Q: A tryptophan sits beside an aspartate in a helix of the target, an excisionase family DNA-binding protein from Mycobacteriaceae. What does a nanobody need there?

The target is: MANTWLMATEAADHAKVSTWTIREAVKQGELPAYAVGRSGRQYRLRVQDVDDWMMSRAWEPEWARPQNL

The starting binder is: EVQLVESGGGLVQAGGSLGLSCSASGLTVGSAVNGWYRQAPGKQREFVARIFRSGATAYADTVKGRFTISRDNAKNTVYLQMNSLKPEDTAVYYCSSHVSIDAGYWGQGTLVTVSS

Modelled complex:
Amino acid sequence: MANTWLMATEAADHAKVSTWTIREAVKQGELPAYAVGRSGRQYRLRVQDVDDWMMSRAWEPEWARPQNL
Amino acid sequence: EVQLVESGGGLVQAGGSLGLSCSASGLTVGSAVNGWYRQAPGKQREFVARIFRSGATAYADTVKGRFTISRDNAKNTVYLQMNSLKPEDTAVYYCSSHVSIDAGYWGQGTLVTVSS
């Protein structure tokens, strides 16, 4: 792995979503972020957490999901 | 065969607490991203809580400060502790485990009813 830490823009590129989508997920507490600097306004994301977040967002319409029998 | 089995649902008075469990077999919860979702009658399923492989957690705004997700890797079980329950928390609660983009699993659901 070349990098384990991502800026919001790099996370967006990695996940193929807008930077706004990444920032909203962090703001809403859906995606872990780690503050840098004293103000805490800058943050980094772990690539593994971005991958986990993407896996948990995997779209599957209700009619396509395996039935629980 | 992968199975997730929720338990712990029931009827509870508003202001009360309830603990849900999700027992997994056929996968290791510590190697998956695990979550809880809920579906109230006539509504779409909504996200409640998630625990990442790193151990970091995330919560829907409507449950922050009241609900806690955790897992016990030795018991291969994911938990949702629900405190300060409200009638609007009434729903069927489902646990999920995702091991890859193409391998996500869901339990059968456990009903939580919160009476006023």

A: Structures and outcomes here are all computed, with nothing measured in a lab. Numbering runs sequentially along each chain, following no antibody scheme. Initially, binder Phe52 in CDR2 lies against that tryptophan, target Trp53, while binder Arg53 forms a salt bridge with target Asp52.

Q: Does changing binder Arg50 to Asn and His98 to Ala make the association less stable?

A: No, it is predicted to become more stable, making this the baseline. In CDR2, Arg50 hydrogen-bonds to target Ser56 and the Glu30 backbone, whereas Asn only grazes them. In CDR3, Ala98 keeps histidine's contact with target Met55 but drops target Ser56. Binder Tyr59 gains a backbone hydrogen bond with target Gly29, and binder Ile101 meets target Ala58. Smaller side chains may let the surfaces settle together.

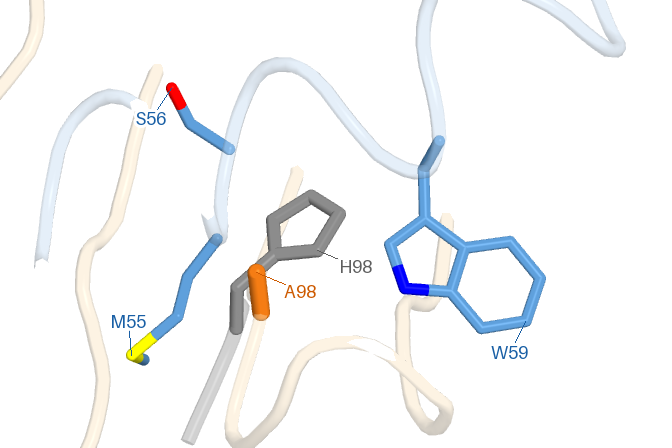
His98 to Ala, with the old side chain gray, the new orange, and target Met55, Ser56 and Trp59 blue. Each close-up shows one of several predicted models, with close polar atoms joined by dashes; the discussion ignores those that don't recur across predictions.

Q: Is Tyr59 to Met with Val99 to Thr bad news for binding?

A: Neither good nor bad, as modelled, so the baseline stays. Met59 keeps the bond to target Gly29, which uses only backbone atoms, and either residue at CDR3 position 99 just brushes target Met55.

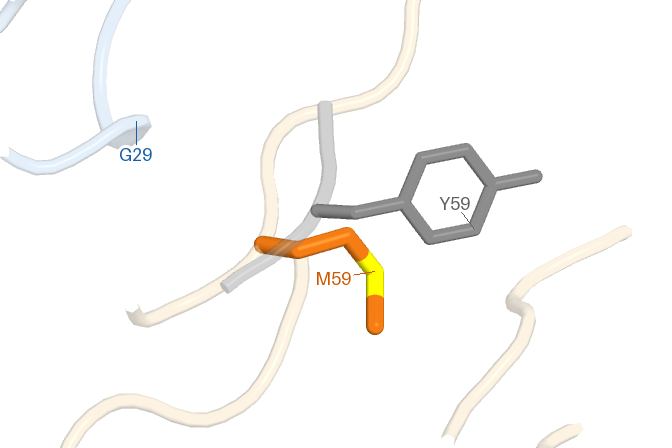
Tyr59 to Met beside target Gly29.

Q: Does the variant with Phe52 to Leu and Gly104 to Ile bind more tightly than the baseline?

A: No, less tightly in the prediction. Phe52 rests against target Pro32, Asp49, Asp52 and Trp53, while Gly104 in CDR3 skims target Trp59. Leucine may cover that patch less well than a flat ring, but the variant cannot be placed reliably.

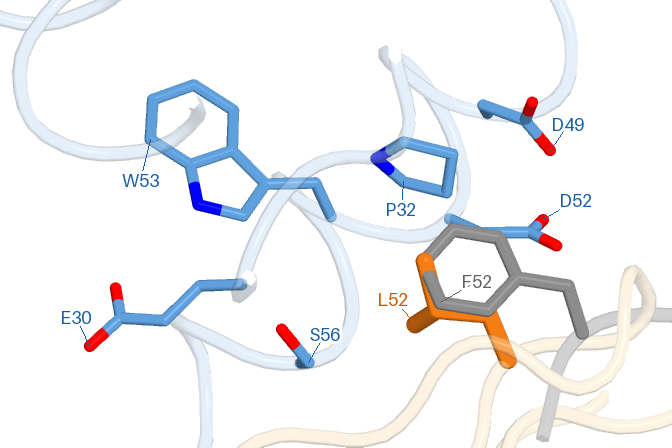
Phe52 to Leu among target Pro32, Asp49, Asp52 and Trp53.

Q: How would you categorise Asn50 to Asp with Phe52 to Asn?

A: Strongly affinity-reducing, by prediction, with no dependable binding arrangement. Plausibly, a small polar residue cannot replace the ring's packing, and Asp50 repels nearby target Glu30.

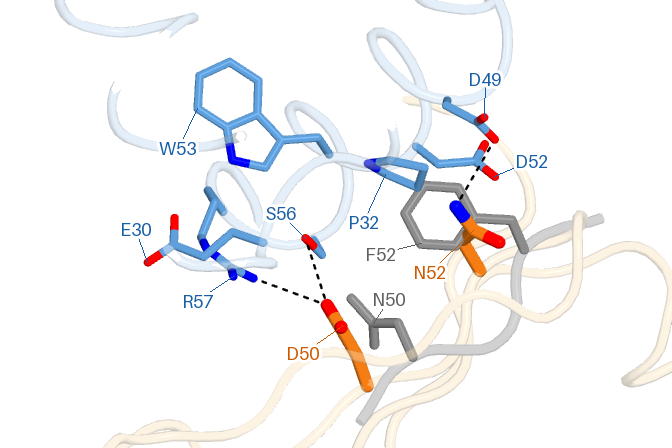
Phe52 to Asn and Asn50 to Asp near target Glu30, Pro32 and Trp53.

Q: Consider Ala56 to Val with Gly104 to Val. Does that raise, lower or preserve binding?

A: It raises predicted binding, and both join the baseline. In CDR2, Ala56 only skirts target Pro32, Tyr34 and Asp49, whereas valine packs against the proline's nonpolar ring. Position 104 trades a faint contact with target Trp59 for one with target Met55. The binder shifts, losing packing against target Glu30 and Ala58. The proline contact may help, but neither replacement is tested alone.

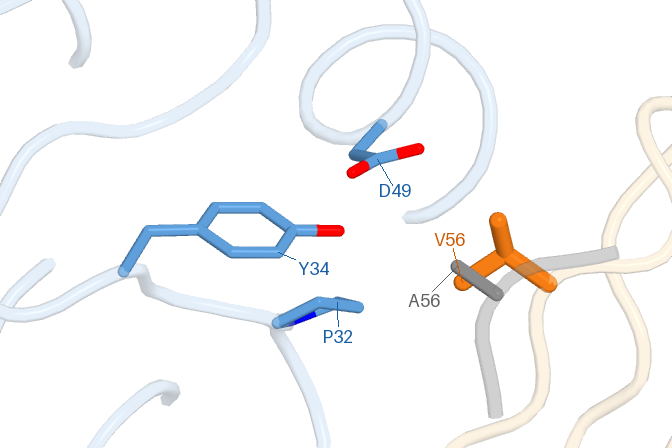
Ala56 to Val with target Pro32, Tyr34 and Asp49.

Q: Does Tyr59 to Thr destabilise the association?

A: No, the modelled association is more stable, and Thr59 enters the baseline. After the shift, Tyr59 hardly reaches target Gln28 and Gly29; threonine restores the backbone bond to Gly29. Binder Asp61 also bonds backbone to backbone with target Gln28, binder Ala58 meets target Glu30, and binder Asp102 forms a salt bridge with target Arg57. Threonine suits extended backbones and may align this stretch with the target's loop.

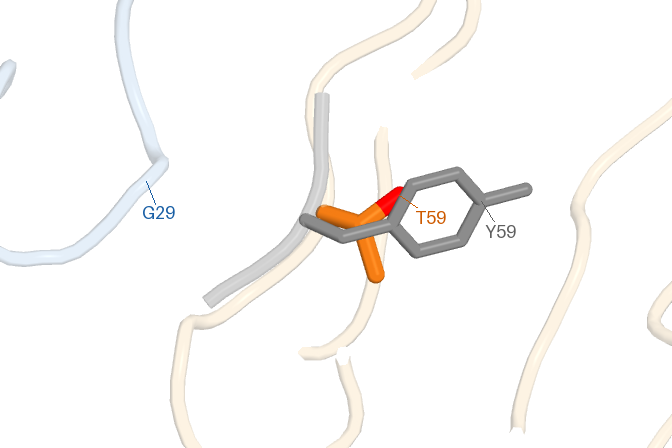
Tyr59 to Thr beside target Gly29.

Q: Is returning Asn50 to Arg bad news?

A: Yes, very bad for predicted binding. Asn50 by now hydrogen-bonds to target Ser56. Arginine does too and adds a bond to the target's Glu30 backbone, but target Arg57 loses its salt bridge and its bond to the binder's Ile101 backbone. The longer side chain seems to gain locally at the expense of the wider fit.

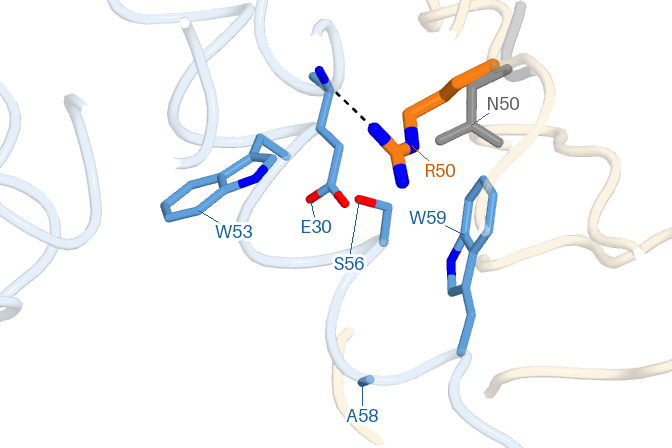
Asn50 to Arg with target Glu30, Trp53 and Ser56.

Q: Does Val33 to Phe with Ser100 to Thr give tighter binding?

A: No, it is predicted to be far weaker, with no trustworthy placement. Val33 in CDR1 nestles against target Asp52 and Met55, while Ser100 in CDR3 only grazes that methionine. A ring at 33 may be too bulky.

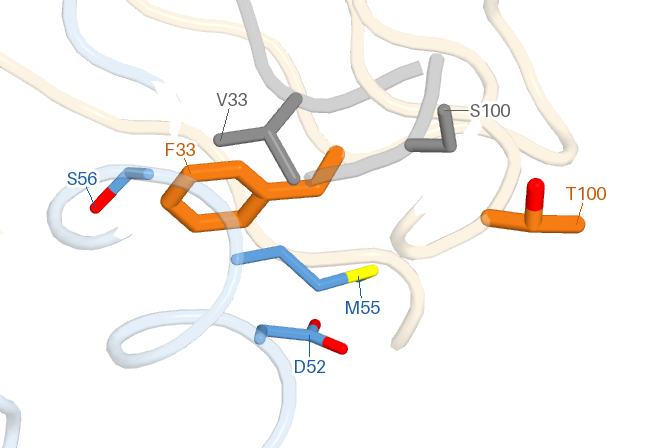
Val33 to Phe and Ser100 to Thr with target Asp52, Met55 and Ser56.

Q: Is Asn50 to Ser with Phe52 to Met affinity-enhancing, reducing or neutral?

A: Sharply reducing, as computed. Ser50 loses the hydrogen bond to target Ser56. Met52 still meets target Pro32 and Asp52 but no longer Asp49 or Trp53, and the salt bridge to target Arg57 goes. Serine may be too short, and methionine too narrow.

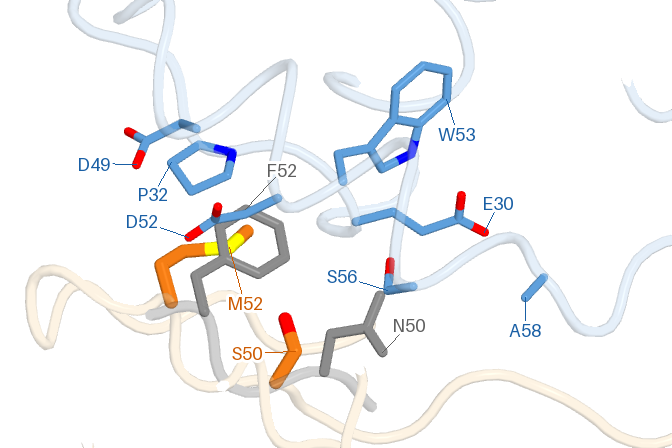
Phe52 to Met and Asn50 to Ser with target Pro32, Asp52, Trp53 and Ser56.

Q: Take Ala103 to Tyr. Does it raise, lower or preserve binding?

A: It preserves predicted binding and is not kept. Neither CDR3 residue holds a steady target contact. Binder Tyr37 gains a hydrogen bond to the target's Ser56 backbone while the salt bridge to target Arg57 disappears, perhaps an even trade.

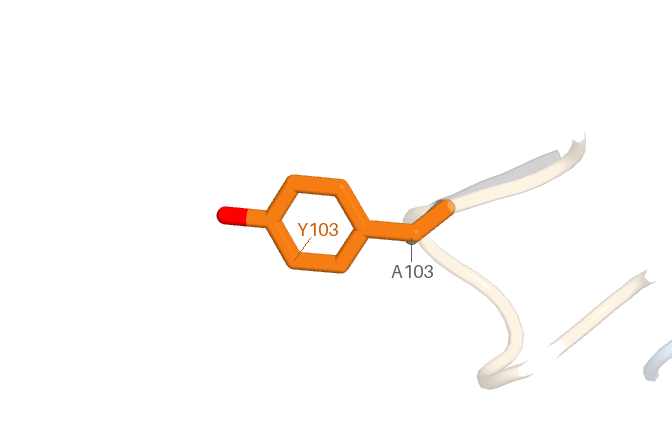
Ala103 to Tyr, with no target residue close enough to draw.

Q: Does Val33 to Ile with Ser54 to Asp make the complex less stable?

A: Yes, far less in the prediction, and its geometry is uncertain. Isoleucine may crowd target Asp52 and Met55. Ser54 in CDR2 lightly touches target Gln48, Asp49 and Asp52, so an aspartate there could be repelled.

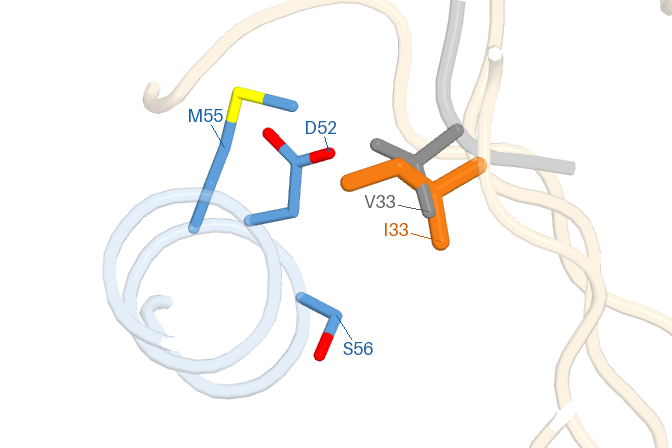
Val33 to Ile with target Asp52, Met55 and Ser56.

Q: Is Arg53 to Lys with Ala98 to Asp bad news?

A: Yes, predicted binding falls steeply, leaving no reliable structure. Arg53 lies along target Met55 and holds target Asp52 by both charge and a backbone hydrogen bond. Lysine keeps the charge but lacks arginine's flat, forked tip, while Asp98 puts a charge where alanine meets nonpolar target Met55. Either could be responsible.

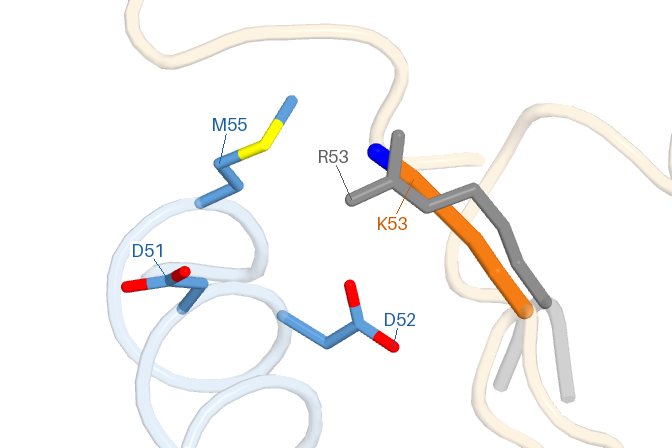
Arg53 to Lys with target Asp51, Asp52 and Met55.

Q: Does the variant with Thr59 to Ser and Ser100 to Tyr bind more tightly?

A: No, much less tightly, as modelled. Ser59 keeps the bond to target Gly29, and Tyr100 still just brushes target Met55, so local contacts explain little. The binder shifts, however, losing its bonds to target Gln28 and Arg57.

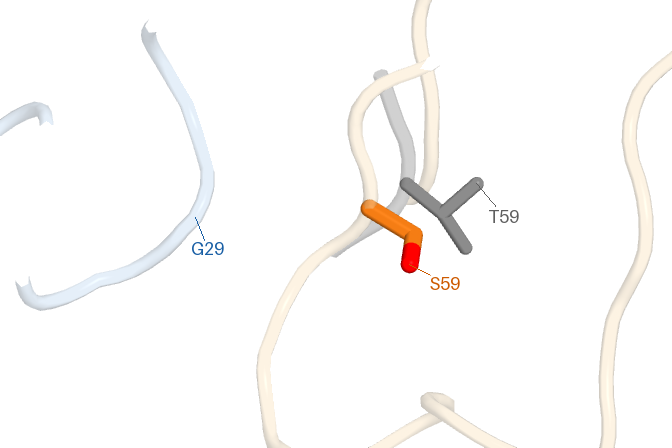
Thr59 to Ser beside target Gly29.

Q: Which category fits Asn50 to Arg with Thr59 to Tyr?

A: Strongly affinity-reducing, by prediction. Arg50 again bonds to target Glu30 and Ser56, and Tyr59 keeps the bond to target Gly29. But the backbone bond to target Gln28 goes, binder Arg53 leaves target Met55, and binder Ala58 leaves target Pro32. Bulk again appears to disturb the wider fit.

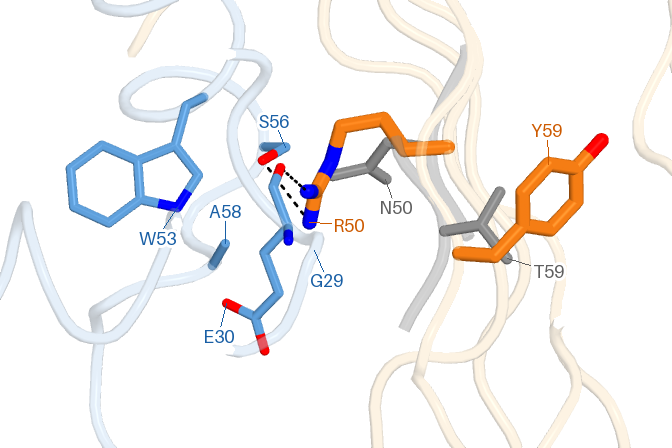
Asn50 to Arg and Thr59 to Tyr with target Gly29, Glu30 and Ser56.

Q: Consider Phe52 to Ile with Ser54 to Tyr. What happens to binding?

A: It is predicted to drop greatly, and no convincing arrangement emerges. Isoleucine may fit target Pro32 and Trp53 poorly, and tyrosine may crowd target Gln48 and Asp49.

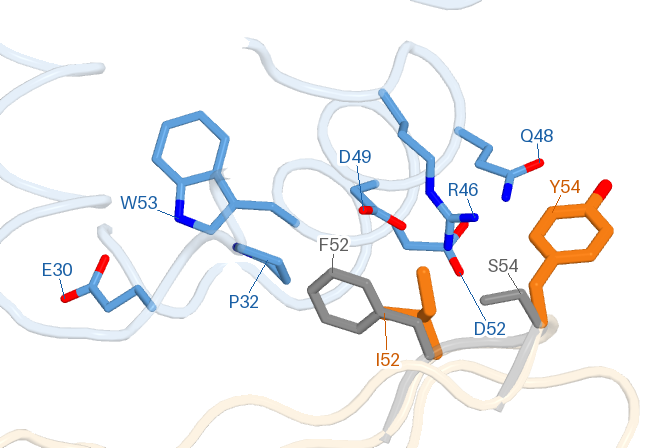
Phe52 to Ile and Ser54 to Tyr, laid onto the earlier design's pose, near target Pro32, Gln48, Asp49 and Trp53.

Q: Does Gly30 to Arg make the association less stable?

A: No, computed stability is about the same, so the baseline stays. Neither residue at this CDR1 position consistently reaches the target.

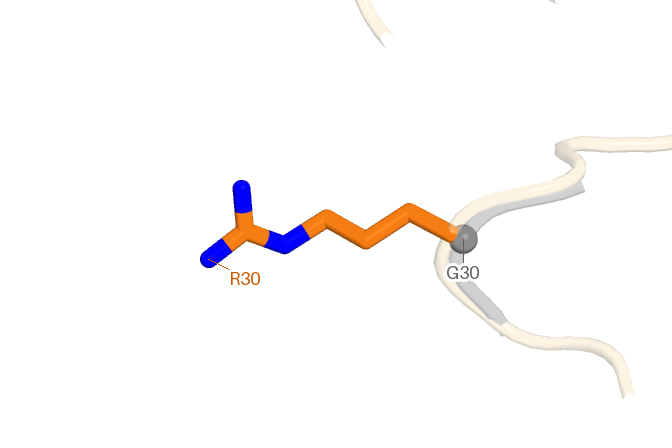
Gly30 to Arg, with no target residue near enough to show.

Q: Which design is best overall?

A: The one carrying Asn50, Val56, Thr59, Ala98 and Val104. Its predicted binding is far better than the start's, though confidence in its interface is moderate.

Its sequence is: EVQLVESGGGLVQAGGSLGLSCSASGLTVGSAVNGWYRQAPGKQREFVANIFRSGVTATADTVKGRFTISRDNAKNTVYLQMNSLKPEDTAVYYCSSAVSIDAVYWGQGTLVTVSS

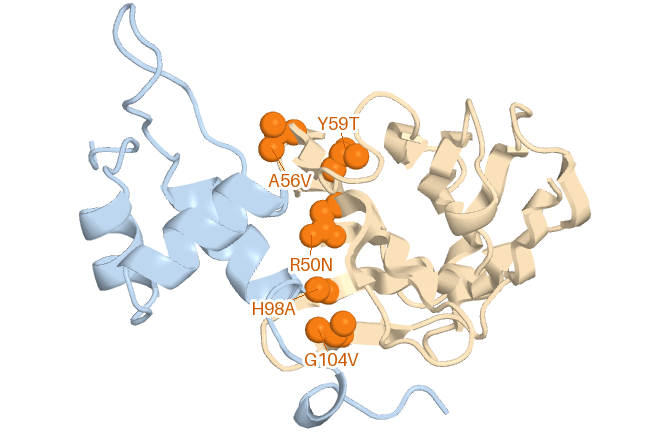
The final complex, with the target pale blue, the binder pale orange and side chains that differ from the start as orange spheres.

Q: What does this target want from a binder?

A: The predictions favor aromatic Phe52 against target Pro32 and Trp53, positive Arg53 at target Asp52, and small nonpolar Val33 and Ala98 around target Met55. They also favor Val56 with Val104. All these preferences rest on paired replacements, so individual credit is uncertain.

Single replacements support Asn over Arg at binder position 50, facing target Ser56, and Thr over Tyr at 59, along the target's Gln28 and Gly29. CDR3 bonds to target Arg57 accompany the best design, although the salt bridge can go without a predicted penalty.

The predictions argue against losing the ring at binder position 52, enlarging 33 or 50, or putting acids at 50, 54 or 98, which face acidic or nonpolar parts of the target.